Interviewer: The target is a HicB-like antitoxin domain-containing protein from Pectobacterium, with this sequence: MMKYTICIHQAENGDHSGFVPDIAGCYFAGNSLEAAIADAYAAIDTHLVYQAEKGKAIPLAKDISEYINDDDCRNSYLTCIDIDIAKYTANAI

The starting binder is this nanobody: QLQLVESGGGLVQAGGSMRLSCAASRNISGHAMGWHRQAPGKQRELVAKIFFGFTSYADSVKGRFTISRDNTKNTVYLQMNSLKVEDTAVYYCAAEDSRTFSEYWGQGTQVTVSS

Predicted structure:
Amino acid sequence: MMKYTICIHQAENGDHSGFVPDIAGCYFAGNSLEAAIADAYAAIDTHLVYQAEKGKAIPLAKDISEYINDDDCRNSYLTCIDIDIAKYTANAI
Amino acid sequence: QLQLVESGGGLVQAGGSMRLSCAASRNISGHAMGWHRQAPGKQRELVAKIFFGFTSYADSVKGRFTISRDNTKNTVYLQMNSLKVEDTAVYYCAAEDSRTFSEYWGQGTQVTVSS
């Protein structure tokens, strides 16, 4: 299991959006917190499958403390989600 | 098909300001939008990116450039302040779909900063 940090922003209308700082270009969104988190899992799966198909190593997750003062995570909430990376590393080659 | 058209470029004195616009042919609210630039003899580099309320900037432009979007007009902006000669480049608008890994690019607009 790997714990990826996610940065989540909530708009006034309840829409949520965010990104995964350890996975470049990995964005997610939903019309509720629950929907946005579900989308984050889907976005990560899509990106890790893509990177594994390219023969790239799975991005290592930095500790969440590395992102507390990150300018790109300004105006957002930070949390972690657990990803079972075994399925990406087992199928990489 | 998503088409992007940049405008607002031109000649400006060092220390001046300029605003670039990028008009999209359809709704872009779900895309990560960005500005890239390519100076003569250099590789294209990311300048600024926006996705919903998240923005990021190249270190060379932080504090001087601001990216924004108006989803009602399907338009992305780059406000450039305190311009320097080294900001001279062709500026490209880009959109990316993070799920299909599709990228869409505009034709570019020239920005020339004179001393």

Where do they meet?

Designer: All structures and binding effects here are computational predictions, with no experimental measurements behind them. Numbering runs sequentially along each chain, without an antibody scheme.

The binder's CDR2 lays F51, F52 and F54 against target strands carrying H9, S17 to F19, and Y27 to A29, while A32 in CDR1 touches target Y27. In CDR3, R99 forms a salt bridge with target D39 and a hydrogen bond to the Y27 backbone. Binder S98 and F101 meet a helical patch around target H47. This design is our first reference.

Interviewer: What do S56P and R99K do together?

Designer: Predicted affinity is far lower. Binder S56 only grazes target D72, whereas R99 engages Y27, D39 and A43. Lysine keeps the charge but lacks arginine's branched hydrogen-bonding group, and proline constrains the backbone. Either could be responsible, and the variant has no reliable pose.

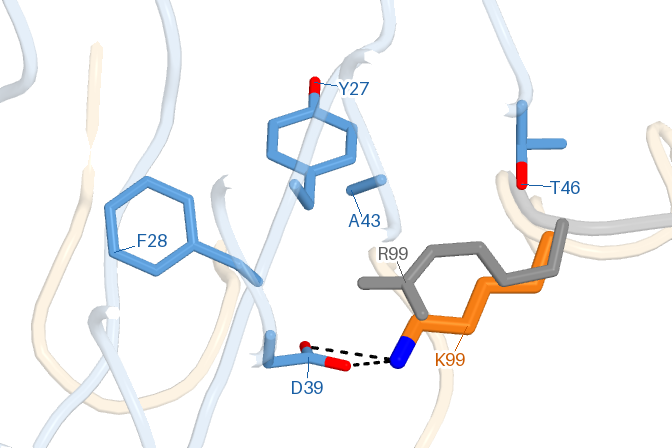
R99K is shown near target Y27, D39 and A43, with the old side chain gray, the new one orange and target residues blue. Here and below, any dashes link polar atoms that lie close in one sampled model; only those that persist from model to model count as bonds in the text.

Interviewer: And F54W with R99G?

Designer: That step comes out far behind in the prediction, with no dependable placement. Glycine removes the side chain that pairs with target D39, and tryptophan may crowd the strand surface where binder F54 sits.

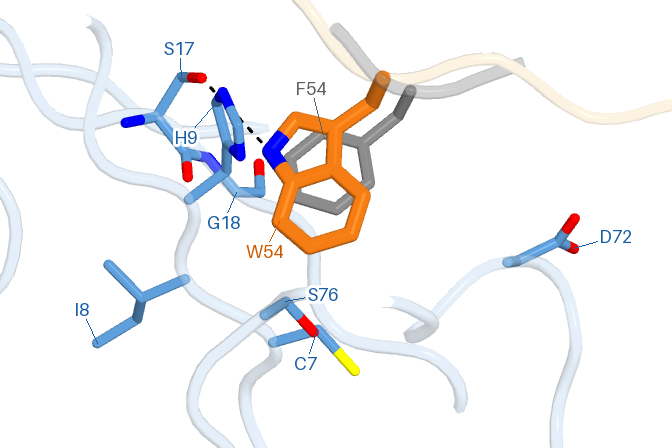
F54W is shown beside target C7, H9, S17 and G18.

Interviewer: What about F52G with F54L?

Designer: The pair is predicted to be strongly beneficial and becomes the reference. Binder G52 only brushes target S17, and L54 gives up C7 and I8 while keeping H9 and S17 to F19. Meanwhile, binder F51 gains target S17 and A29, and binder S56 settles against D72. Less bulk may let the loop seat better, though neither swap can be credited alone.

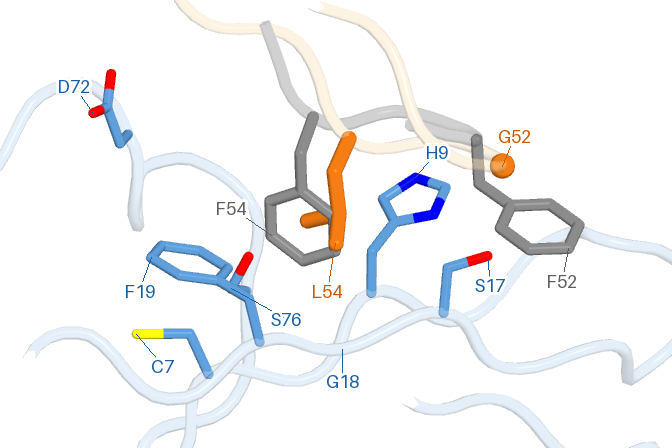
F52G and F54L are shown with target H9, S17, G18 and F19.

Interviewer: How does Y57F fare?

Designer: It is predicted to be neutral, so Y57 stays. With or without its hydroxyl, this CDR2 ring hardly reaches target D72.

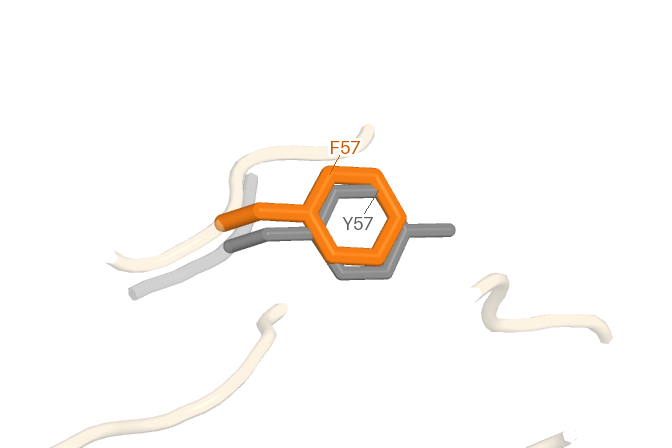
Y57F is shown with no target residue close enough to draw.

Interviewer: What does F101L do?

Designer: It is computed to be highly unfavorable. Phenylalanine rests against target T46, H47 and Y50, and leucine loses T46. Binder R99 also loses its hydrogen bond to target Y27 and its packing against A43 and T46, suggesting that the ring helps position the arginine.

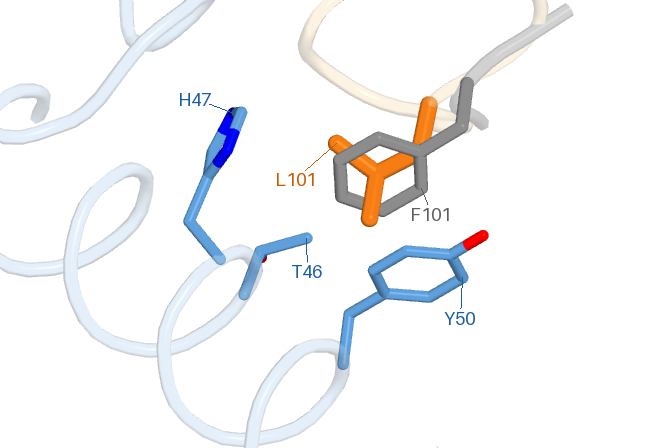
F101L is shown against target T46, H47 and Y50.

Interviewer: And R99N with F101Q?

Designer: Predicted affinity is much lower, and the binding pose is uncertain. Asparagine cannot replace the salt bridge to target D39, and glutamine offers the helical patch no aromatic face. Both losses may matter.

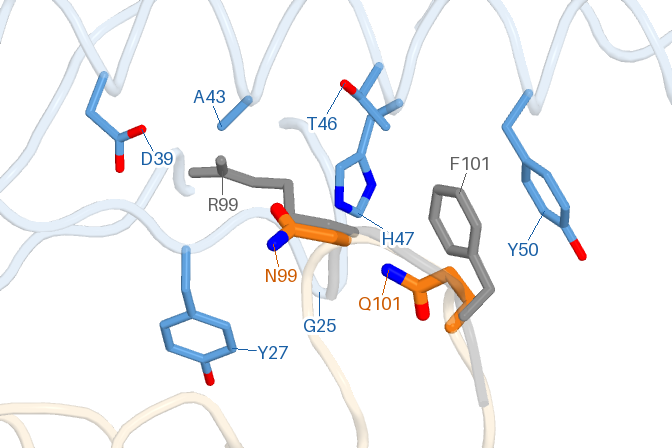
R99N and F101Q are laid onto the reference pose near target D39, T46, H47 and Y50.

Interviewer: What happens with F51Y and S56D?

Designer: They are predicted to be strongly deleterious, leaving no trustworthy pose. Tyrosine adds a hydroxyl where binder F51 fits against target S17 and Y27 to A29, while aspartate brings negative charge beside target D72. Crowding and repulsion are both plausible.

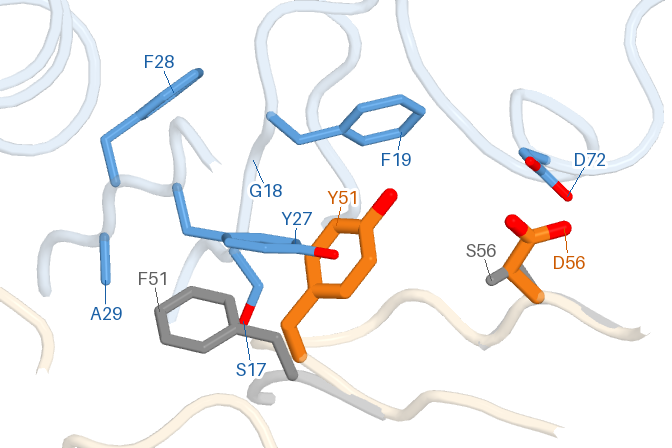
F51Y and S56D are laid onto the reference pose near target S17, Y27, F28, A29 and D72.

Interviewer: And F51L alone?

Designer: It falls far behind in the prediction and cannot be placed with confidence. Leucine is still hydrophobic, so the target surface around Y27 and F28 probably needs the ring's size and flatness too.

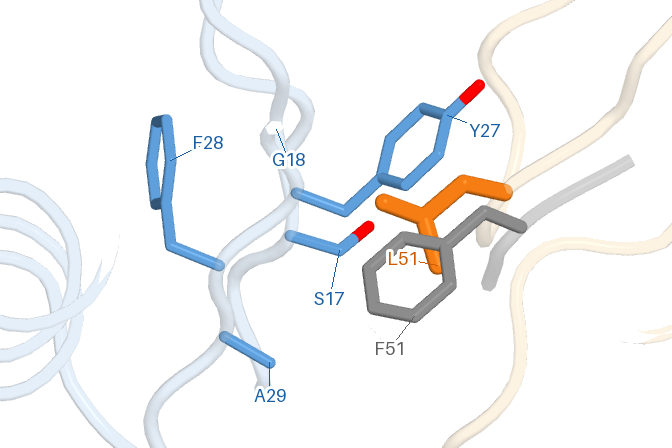
F51L is shown with target S17, Y27, F28 and A29.

Interviewer: How about A32V with K56 replacing serine, the swap S56K?

Designer: Predicted affinity is higher, and both swaps enter the reference. Binder V32 stays against target Y27, K56 adds a salt bridge to the existing packing against target D72, and binder L54 now reaches Y27. Charge pairing and fuller packing could each help, but this step does not separate them.

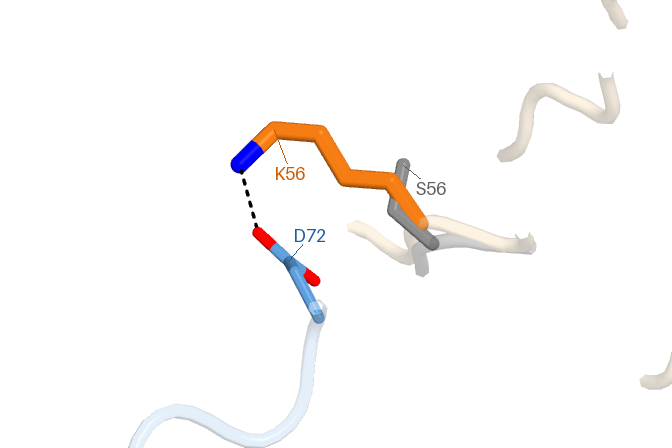
S56K is shown beside target D72.

Interviewer: What does R99L do on that background?

Designer: The swap is computed to be very unfavorable, with no convincing pose. Leucine can supply neither the salt bridge to target D39 nor the hydrogen bond to Y27, which suggests that hydrophobic packing is not enough here.

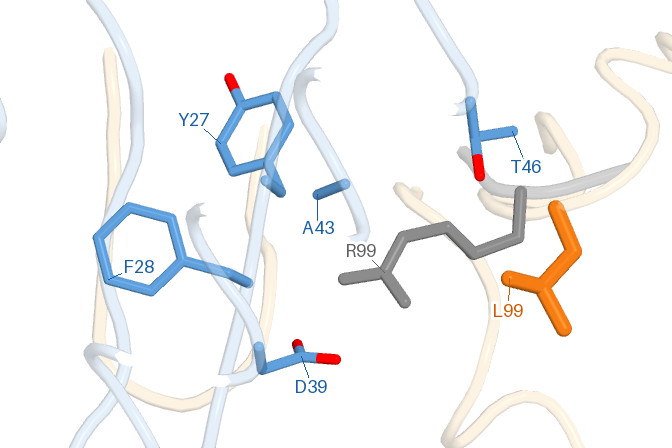
R99L is shown near target Y27, D39, A43 and T46.

Interviewer: And G52F with L54F?

Designer: Restoring those rings makes predicted affinity far lower. Binder F52 regains target S17 and A29, and F54 regains C7 and I8. However, binder F51 loses S17 and A29, and the reference's backbone hydrogen bond from binder G53 to target S17 disappears. The rings seem to make contacts at their neighbors' expense.

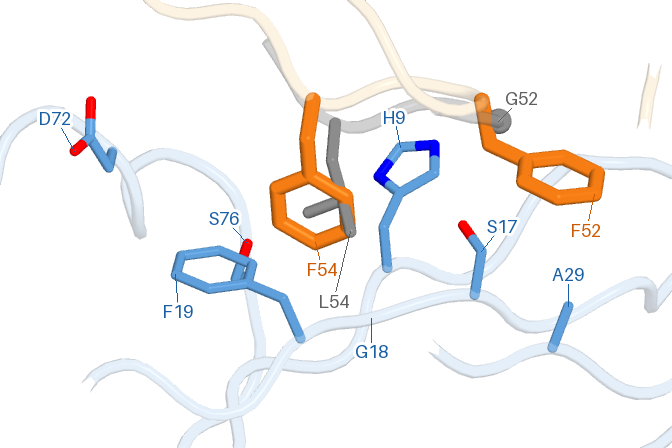
G52F and L54F are shown with target H9, S17, F19 and A29.

Interviewer: What about S98R with R99L?

Designer: That step comes out behind in the prediction. Binder S98 has a backbone hydrogen bond with target H47, whereas R98 takes over the bonds to target Y27 and D39. Binder L99 merely skims T46. A neighboring arginine apparently compensates only in part.

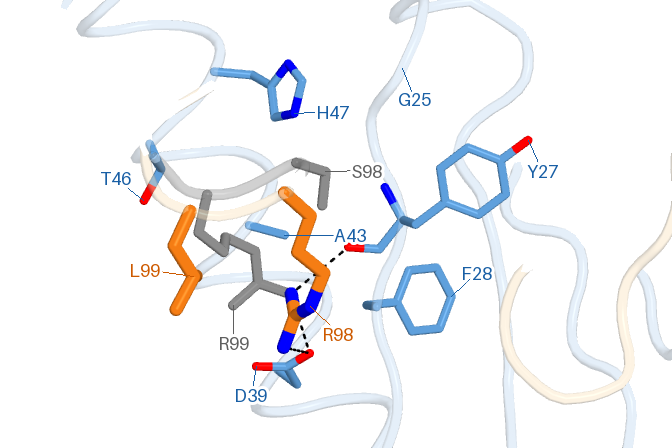
S98R and R99L are shown near target Y27, D39, T46 and H47.

Interviewer: How does G52S fare?

Designer: It is predicted to be strongly deleterious. Serine hydrogen-bonds to target S17, which glycine scarcely touches, but binder G53 loses its backbone bond to that residue. Glycine may permit a loop shape that matters more than the new bond.

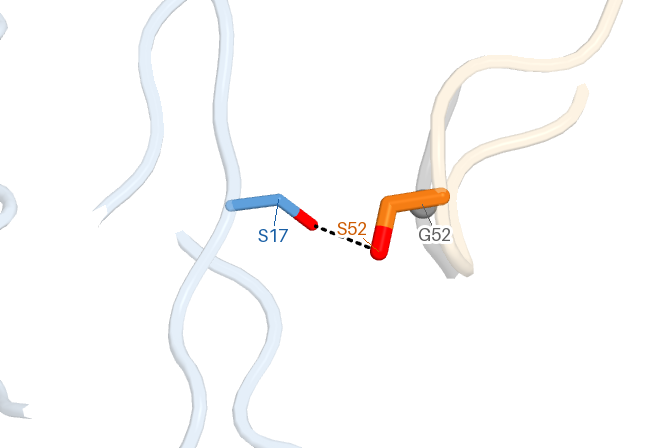
G52S is shown beside target S17.

Interviewer: And K56H?

Designer: It comes out ahead in the prediction and becomes the reference. Histidine keeps the packing against target D72 and replaces the salt bridge with a hydrogen bond. Its shorter, less flexible side chain may fit better, though the contacts alone do not explain the gain.

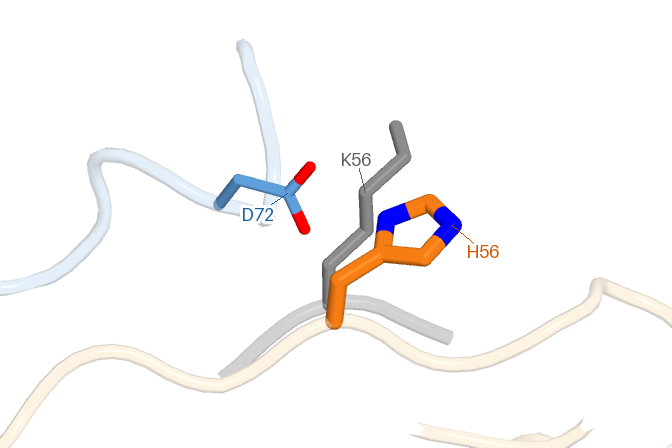
K56H is shown beside target D72.

Interviewer: What do S98T and R99F do?

Designer: Together they are computed to be highly unfavorable. The bonds to target H47, Y27 and D39 give way to glancing contacts, T98 with target Y27 and F99 with T46. Losing arginine is a likely cause, although threonine may contribute.

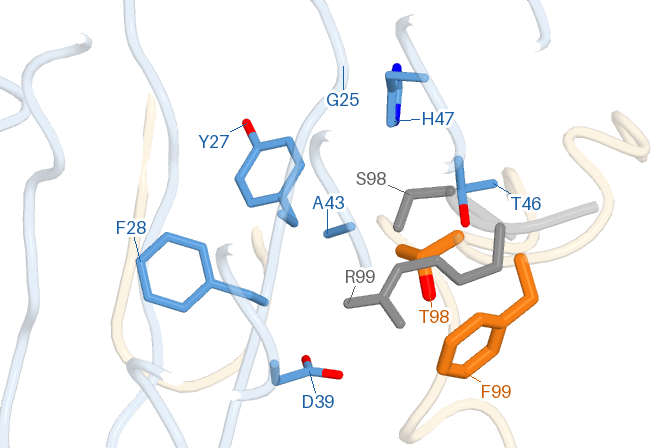
S98T and R99F are shown near target Y27, D39, T46 and H47.

Interviewer: And G52L?

Designer: Predicted affinity is lower. Leucine adds packing against target S17, but binder G53 again loses its backbone bond. That shared loss may explain the preference for glycine, but not why serine fares worse than the larger leucine.

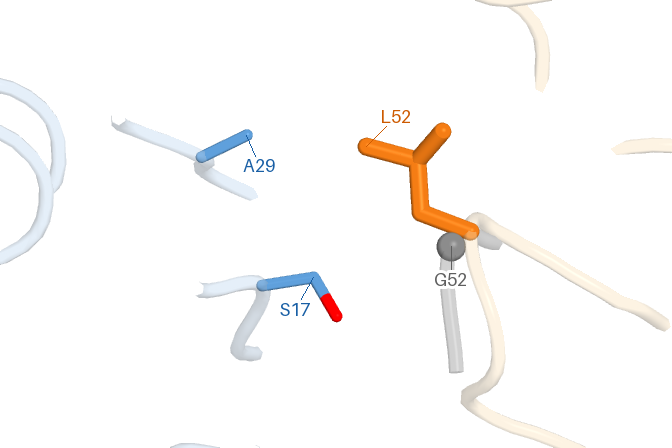
G52L is shown with target S17 and A29.

Interviewer: Which design is best overall?

Designer: The one carrying A32V, F52G, F54L and S56H. Its predicted affinity is far higher than the start's, and its confidently modelled interface also includes a salt bridge from framework K62 to target D71.

Its sequence is: QLQLVESGGGLVQAGGSMRLSCAASRNISGHVMGWHRQAPGKQRELVAKIFGGLTHYADSVKGRFTISRDNTKNTVYLQMNSLKVEDTAVYYCAAEDSRTFSEYWGQGTQVTVSS

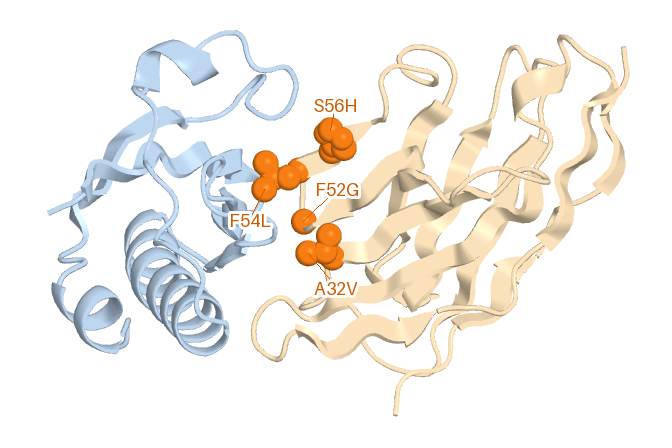
The whole final complex is shown with the target pale blue, the binder pale orange and side chains that differ from the start as orange spheres.

Interviewer: What does this target want from a binder?

Designer: In CDR3, the predictions favor arginine at 99, linking target D39 and the Y27 backbone, and phenylalanine at 101 against the helical patch. In CDR2, they favor phenylalanine at 51, glycine at 52 with the G53 backbone bonded to target S17, and histidine at 56 facing target D72. Leucine at 54 and valine at 32 suit the modelled packing, though neither is assessed alone, and position 57 accepts tyrosine or phenylalanine.

The predictions argue against removing or shifting the arginine, trading the rings at 51 or 101 for leucine, and adding a side chain at 52, even one that makes a contact of its own.